# Nanobody design against a 4'-phosphopantetheinyl transferase

## The starting design

The starting design is a 116-residue nanobody (VHH) modelled against a 4'-phosphopantetheinyl transferase from Bacilli, possibly just one domain of that enzyme. All structures and outcomes here reflect a model's prediction of the interface, not laboratory measurements.

Target sequence: MVEEAIELLKQQTGIATKAEDWGEESVTLGSYEVDPDTIPVGIELPSFVLATMYLYMANQQEFVVYFLEDSFTHQSIAKGLLVDGKLVWSAV

Starting nanobody: QVQLVESGGGLVRTGGSLRLSCAASGSISSLLLMKWYRQAPGLQREWIATILGSNFYSYASSVEGRFTGSRENEETVYLYLNNLEPEDTAVYYCEVSLILRPKHYWGQGTQVTVSS

A model of the two together, with the target as the first chain:
């Protein structure tokens, strides 16, 4: 999981990081709590999602790589990269 | 609704220390990400520290080694300011973010003044 965040950040920004550079947290969110501007356009969310988020801070910038899954089934829904809270890359 | 109260600011001499606190109150379902910022007169607000969960801390290079954050519990974090210099004079703010949510909450700030 953190290895995927490392690779994604490197691919999208060229920044190389190590596992210890990242904070990790998970949270269950109701679909209404997810900012639609942070996920792929047109995604229909189940009532509850599990968000696993990796945080890296450098040079006054915040990088978040997240993975969303259905909270009940754990089926993958989406993943994305936020830079300073703005979605810069995402995939289903 | 979340309210944040910063405290612990004051006037200290160069080389002095302070402990700032940020206490959250109100209806909070989950507080994961707390950050410290500061703003000196005439300058842009500067990120200085991030506390994620119980055990992840990150610092801006300008304060690393001098400032230390800690989490007391889900509602309260501290920022220990050591070896203060006049350039650290600013209003210090905490921010709470509910990751992937549109809401960000800010306090009113606490003034830190470092005399030469």
């Amino acid at each position: 999981m953190v290895e995927e965040a490392i690779e994604l950040l490197k691919q999208q920004t060229g920044i190389a990081t190590k596992a210890e550079d990242w904070g990790e947290e998970s949270v269950t969110l109701g679909s209404y709590e997810v900012d639609p501007d942070t996920i792929p356009v047109g995604i229909e969310l189940p009532s509850f999602v599990l968000a696993t988020m990796y945080l890296y801070m450098a040079n006054q910038q915040e990088f978040v790589v997240y993975f969303l899954e259905d909270s009940f089934t754990h089926q993958s829904i989406a993943k994305g990269l936020l830079v300073d809270g703005k979605l810069v890359w995402s995939a289903v | 609704q979340v309210q944040l109260v910063e405290s612990g600011g004051g006037l200290v001499r160069t080389g002095g220390s302070l402990r700032l606190s940020c206490a959250a109150s109100g209806s909070i379902s989950s507080l994961l990400l707390m950050k410290w910022y500061r703003q000196a007169p005439g300058l842009q607000r500067e990120w200085i520290a991030t506390i994620l969960g119980s055990n992840f801390y990150s610092y801006a290079s300008s304060v690393e080694g001098r400032f230390t954050g800690s989490r007391e519990n889900e509602e309260t974090v501290y920022l220990y300011l050591n070896n203060l210099e006049p350039e650290d004079t600013a209003v210090y703010y905490c921010e709470v973010s509910l990751i992937l949510r549109p809401k960000h909450y800010w306090g009113q700030g606490t003034q830190v003044t470092v005399s030469s």

Residues are numbered sequentially along each chain, not by an antibody scheme.

The nanobody lies across the target's strands. In CDR2, Thr50 and Ser58 meet target Met57, Leu52 covers target Gly23, Glu25 and Leu55, and Phe56 rests against target Asp21, Trp22, Gly23 and Leu55. Framework Trp47 touches target Met57 and Gln60, with a backbone hydrogen bond to the latter. CDR1 Lys35 forms a salt bridge with target Glu62.

In CDR3, Ile99 touches target Met53, and Leu100 sits among target Leu29, Met53 and Tyr66 while its backbone hydrogen-bonds to that of target Asp35. The nanobody's Arg101 pairs with target Glu33, and its Pro102 lies against target Asp35.

Each design is made from the current lead, initially this sequence, and compared with it.

## CDR loops across the target's strands

Ser29Arg + Met34Ile + Leu52Phe is predicted to leave the stability of the complex about the same. CDR1 positions 29 and 34 have no lasting target contact before or after. Phe52 keeps the leucine's partners and adds target Glu24 and Met53, but nanobody Trp47 loses its hydrogen bond and Phe56 leaves target Asp21. Gains and losses may cancel, and the starting design remains the current lead.

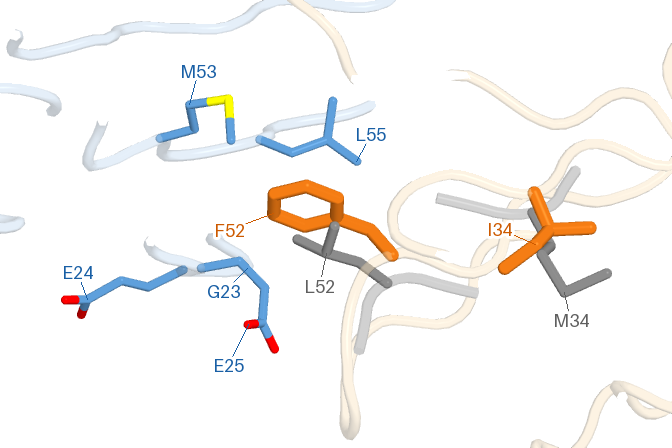
Leu52Phe and Met34Ile with target Gly23, Glu24, Glu25, Met53 and Leu55, with old side chains in gray, new ones in orange and target residues in blue. Dashes in these pictures mark polar contacts in a single prediction; a bond that most other predictions lack is treated as absent in the text.

Pro102Val, in CDR3, is predicted to destabilize the complex. Both residues lie against target Asp35, so the contacts do not explain the loss. Valine's branch next to the backbone may suit this loop poorly. Pro102 stays.

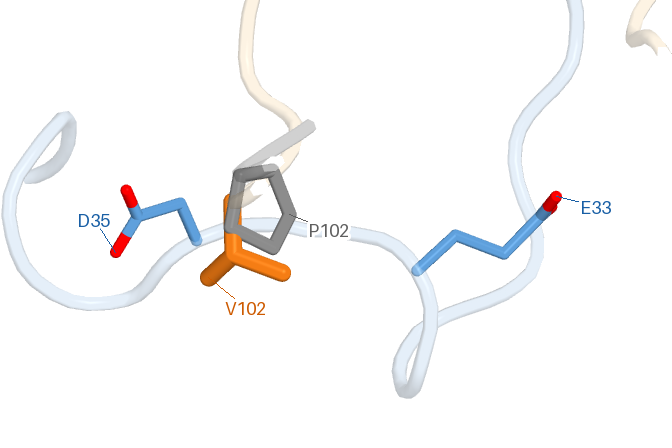
Pro102Val with target Glu33 and Asp35.

With Leu52Ile + Ile99Val + Leu100Thr, the prediction is a strongly destabilized complex with no reliable placement of the nanobody. The original residues cover hydrophobic target side chains, including Leu55, Met53 and Leu29. Shortening both CDR3 residues and making one polar plausibly leaves that surface poorly covered, though no single replacement can be blamed. None is kept.

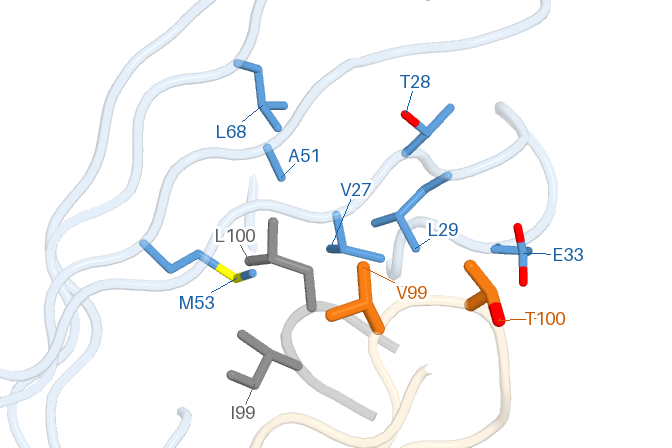
Leu100Thr and Ile99Val, laid onto the earlier design's pose, with target Val27, Leu29, Glu33, Ala51, Met53 and Leu68.

## CDR1 and target Glu62

Leu33Lys + Lys35Arg is predicted to destabilize the complex. Nanobody Leu33 only grazes target Leu55 and Glu62, whereas Lys33 forms a salt bridge with Glu62, and Arg35 preserves the existing one. Meanwhile, nanobody Trp47 loses its contact with target Met57 and its hydrogen bond to Gln60, and Leu52 shifts. The added charge pairing apparently does not make up for this rearrangement, and the pair is dropped.

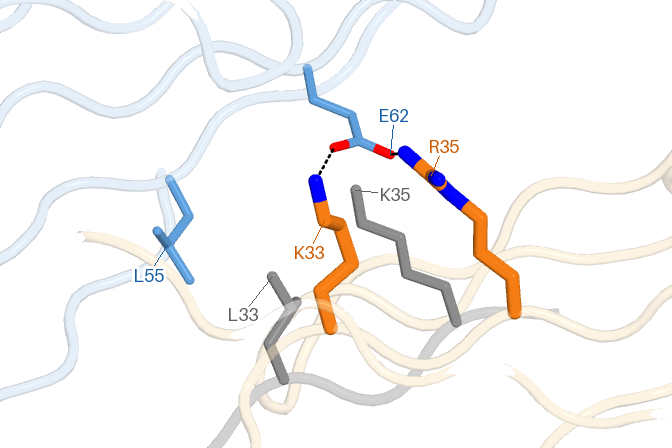
Leu33Lys and Lys35Arg with target Leu55 and Glu62.

For Leu32Phe + Lys35Glu + Thr50Ile, the model predicts a large destabilization and finds no dependable binding mode. Nanobody Leu32 had no persistent contact, and Thr50 touched target Met57. Reversing the charge at position 35 would turn the salt bridge with target Glu62 into a repulsion, a plausible cause that is not tested alone. The current lead is unchanged.

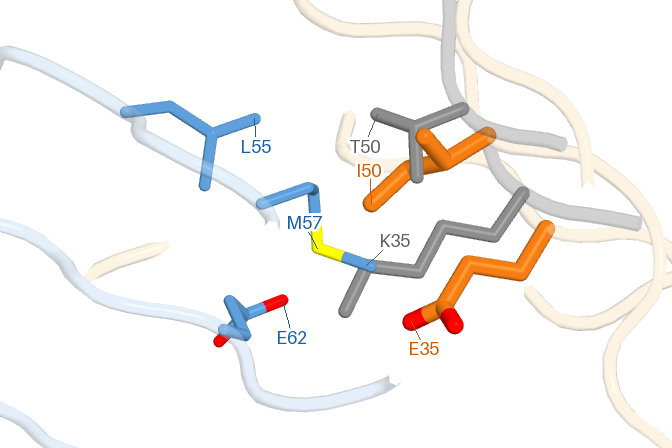
Thr50Ile and Lys35Glu with target Leu55, Met57 and Glu62.

## Leucines in CDR3 and CDR1

Leu100His is predicted to destabilize the complex, and the nanobody's position becomes uncertain. The leucine sat among target Leu29, Met53 and Tyr66. Histidine's rigid, polar ring probably matches this largely hydrophobic pocket less well, so leucine is retained.

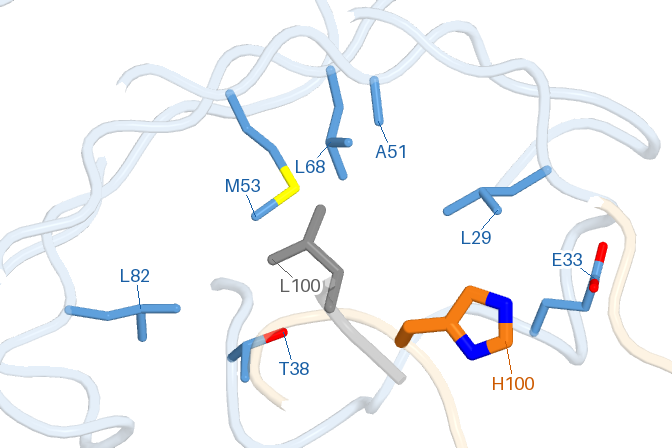
Leu100His with target Leu29, Glu33, Thr38, Ala51, Met53, Leu68 and Leu82.

The CDR1 replacement Leu32Ala is also predicted to destabilize the complex. Neither side chain holds a consistent target contact, leaving the result unexplained. Nanobody Leu32 does reach target Glu25 in some other designs, so it may offer occasional packing or support its loop. It stays.

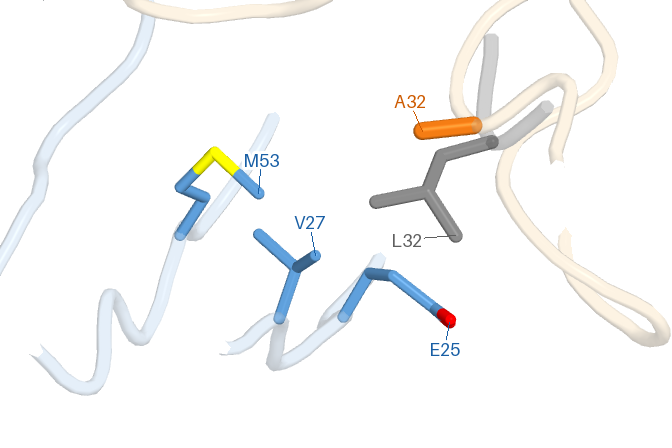
Leu32Ala with target Glu25, Val27 and Met53.

## CDR2 beside target Met57

Thr50Arg + Ser54Glu + Ser58Thr is predicted to destabilize the complex severely, leaving no trustworthy pose. Nanobody Thr50 and Ser58 had flanked target Met57, while Ser54 brushed target Glu25. The design brings a positive charge toward the methionine and a negative one toward the glutamate. Either could be unfavorable, but their effects cannot be separated, and the set is discarded.

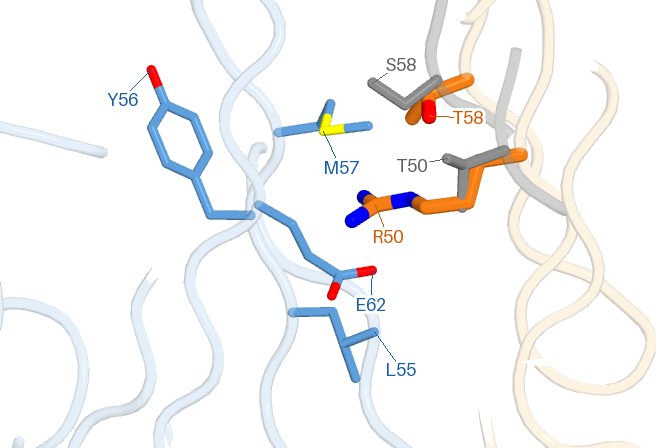
Thr50Arg and Ser58Thr with target Leu55, Tyr56, Met57 and Glu62.

Phe56Tyr makes no appreciable difference to predicted stability. The ring still meets target Trp22, Gly23 and Leu55, while the contact with Asp21 gives way to a hydrogen bond to the backbone of target Met57. This looks like an even trade, and Phe56 remains.

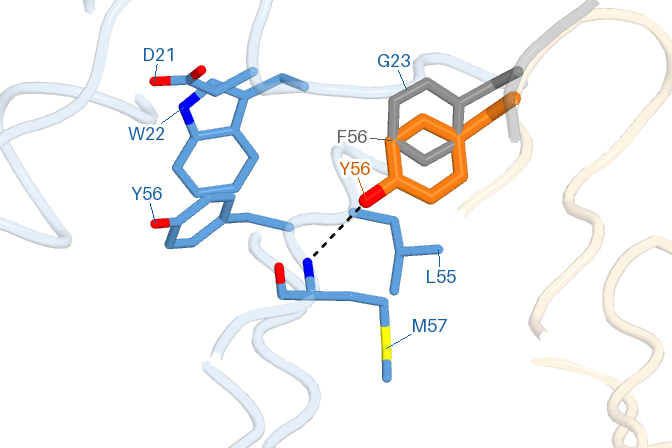
Phe56Tyr with target Asp21, Trp22, Gly23, Leu55, Tyr56 and Met57.

## CDR1 near target Val27

Ser30Asp is predicted to stabilize the complex. The serine made only glancing contact with target Val27, and the aspartate lies near target Glu33, a like charge that would ordinarily be unfavorable. The contacts therefore do not account for the gain, which might come from the conformation of CDR1. This design becomes the current lead.

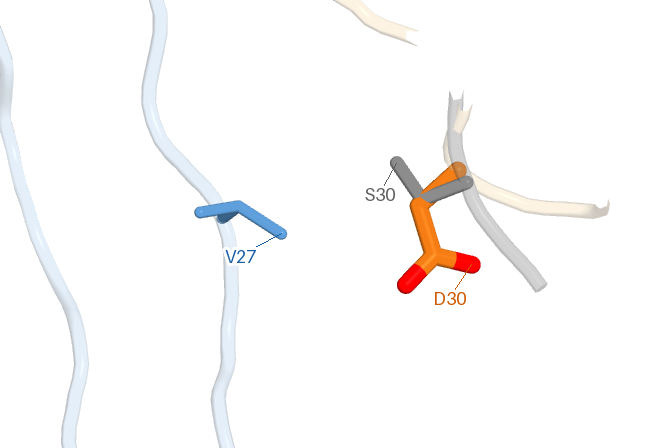
Ser30Asp with target Val27.

## The surface around target Leu55 and Glu62

Thr50Trp + Ser97His + Pro102Ala is predicted to stabilize the complex further. Where nanobody Thr50 touched only target Met57, tryptophan spreads across Leu55, Tyr56, Met57 and Glu62. In CDR3, His97 hydrogen-bonds to target Glu62 where serine had no regular partner, and Ala102 keeps the contact with target Asp35. Nanobody Ile99 also reaches target Leu55, while Ser58 leaves Met57. Broader packing and the new hydrogen bond are both plausible contributors, and all three replacements enter the current lead.

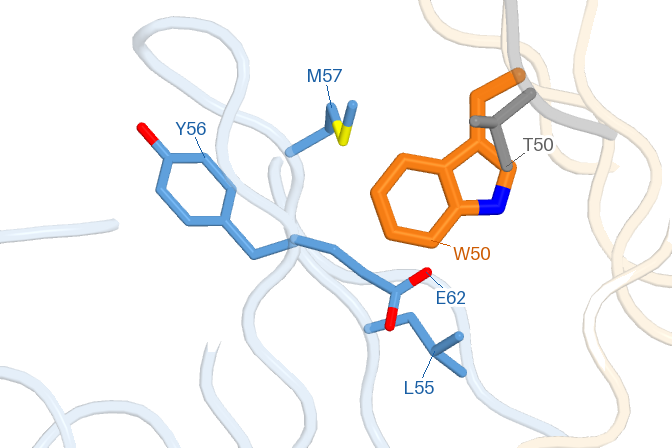
Thr50Trp with target Leu55, Tyr56, Met57 and Glu62.

Leu33Thr, in CDR1, is predicted to destabilize the complex sharply. In the current lead, nanobody Leu33 rests against target Leu55, which the shorter, more polar threonine scarcely reaches. This hydrophobic contact seems to matter, consistent with the earlier design carrying lysine here. Leucine is kept.

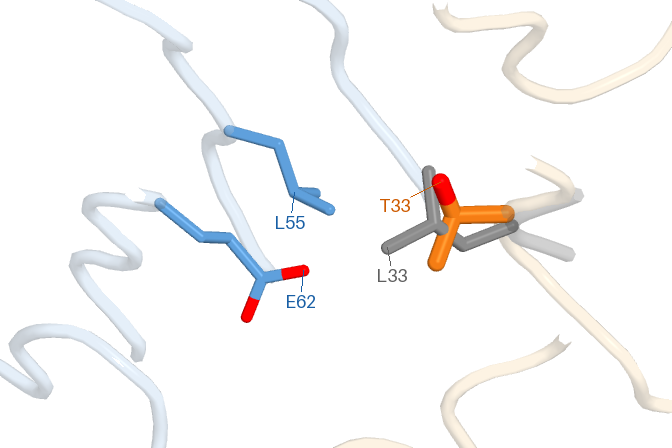
Leu33Thr with target Leu55 and Glu62.

## The CDR3 pocket and the CDR2 edge

Leu100Glu is predicted to cause a large destabilization of the complex. The leucine filled the pocket at target Leu29, Met53 and Tyr66, with backbone hydrogen bonds to Asp35 and, in the current lead, Thr38. Glutamate loses these and merely skims target Glu33, while nanobody Trp47 and Trp50 also lose contacts. A negative charge is probably hard to bury in a hydrophobic pocket with an acidic rim. The replacement is dropped.

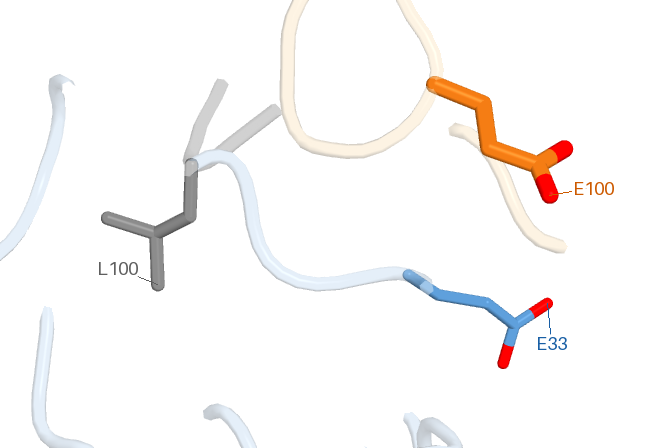
Leu100Glu with target Glu33, the old binder laid onto the new pose.

With Ser54Asp, the predicted stability of the complex is essentially unchanged. This CDR2 serine hardly reached target Glu25, and aspartate has no settled contact, although nanobody His97 now lies more closely against target Glu62. The position appears peripheral, and the current lead keeps serine.

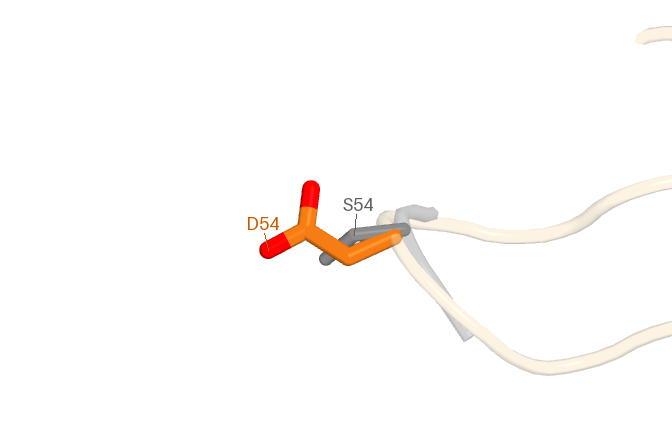
Ser54Asp, with no target residue close enough to be drawn.

## CDR2 and CDR3 from target Glu62 to Glu33

Trp50Thr + His97Ser + Arg101Ser is predicted to destabilize the complex. Restoring nanobody Thr50 and Ser97 shrinks the tryptophan's footprint to target Met57 alone and removes the hydrogen bond to Glu62. Ser101 also gives up the salt bridge with target Glu33. The result fits a useful role for these interactions without showing which matters most, and the current lead stands.

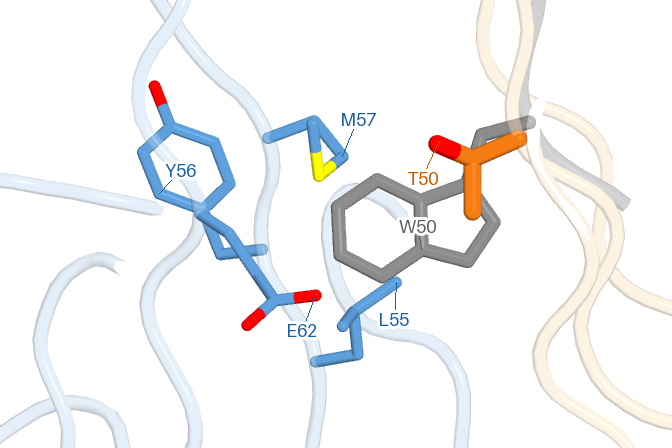
Trp50Thr with target Leu55, Tyr56, Met57 and Glu62.

A strong destabilization of the complex is predicted for Leu100Ile + Arg101Val. Ile100 keeps target Tyr66 and the backbone bond to Asp35, but loses Leu29, Met53 and the bond to Thr38. Val101 touches target Leu29 and Glu33 without a salt bridge, and nanobody His97 loses its hydrogen bond. Poorer pocket filling and lost charge pairing may both contribute. Neither replacement is kept.

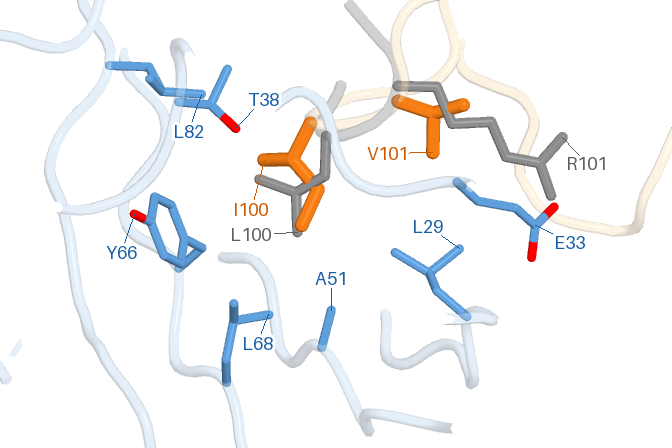
Leu100Ile and Arg101Val with target Leu29, Glu33, Thr38, Ala51, Tyr66, Leu68 and Leu82.

Leu52Phe + Leu100Met is predicted to stabilize the complex. Phe52 adds target Met53 to the leucine's contacts with Gly23, Glu24, Glu25 and Leu55. Met100 keeps target Leu29, Tyr66 and the backbone bond to Asp35, and reaches Leu68 while giving up Met53 and the bond to Thr38. Nanobody Ile99 leaves target Leu55. The replacements may be complementary, with the ring covering target Met53 as the flexible methionine extends toward Leu68. Phe52 appeared earlier in a neutral design, but with different companions, so neither earns sole credit. Both join the current lead.

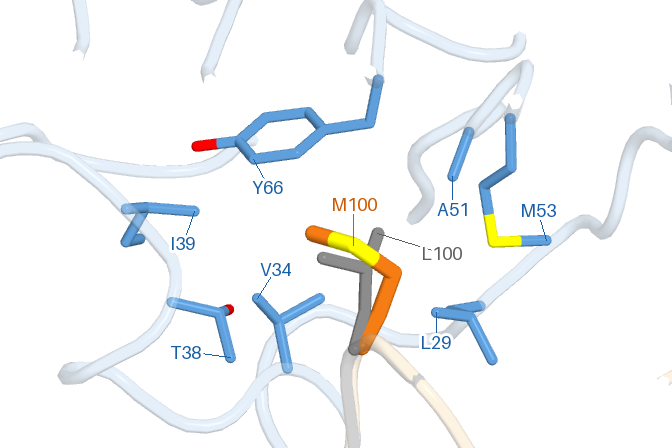
Leu100Met with target Leu29, Val34, Thr38, Ile39, Ala51, Met53 and Tyr66.

## The resulting nanobody

The best design overall carries Ser30Asp + Thr50Trp + Leu52Phe + Ser97His + Leu100Met + Pro102Ala. It is predicted to form a much more stable complex than the starting design, with a confidently modelled interface. In that model, nanobody Asp30 rests against target Val27, and Trp50 lies mainly on target Met57.

Final nanobody: QVQLVESGGGLVRTGGSLRLSCAASGSISDLLLMKWYRQAPGLQREWIAWIFGSNFYSYASSVEGRFTGSRENEETVYLYLNNLEPEDTAVYYCEVHLIMRAKHYWGQGTQVTVSS

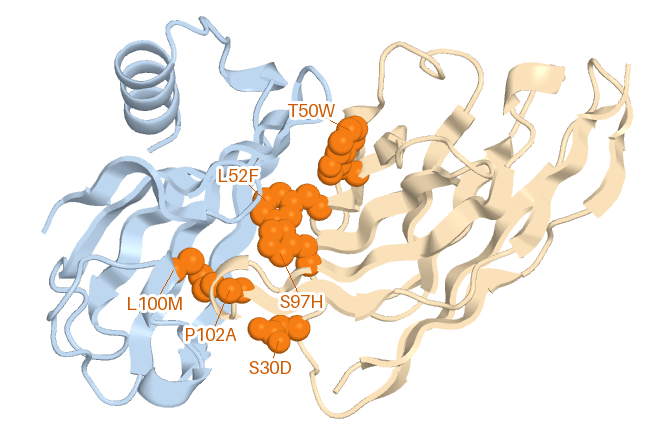
The whole final complex, with the target in pale blue, the binder in pale orange and the side chains that differ from the start as orange spheres.

## What this target wants from a binder

The predictions favor hydrophobic coverage of the target's strands. Nanobody position 100 does best with methionine or leucine in the pocket around target Leu29 and Tyr66, its backbone paired with Asp35. Leu33 covers target Leu55, and Ile99 covers Met53. The best design also places aromatic rings at positions 50, 52 and 56, spanning the surface from target Met57 to Asp21, although Trp50 and Phe52 were each introduced alongside other replacements.

Around this core, the favored designs give the target's acidic residues polar partners: nanobody Lys35 and His97 for Glu62, and Arg101 for Glu33. They also retain the backbone hydrogen bond from framework Trp47 to target Gln60. Nanobody Asp30 and Leu32 are preferred for reasons the contacts leave unclear, while Asp54 and Tyr56 are tolerated.

The predictions argue against histidine or glutamate at nanobody position 100, threonine at 33, alanine at 32 and valine at 102. On the weaker evidence of combined replacements, they also disfavor threonine or isoleucine at 100, an acid at 35, losing Arg101, and crowding more positive charge around target Glu62.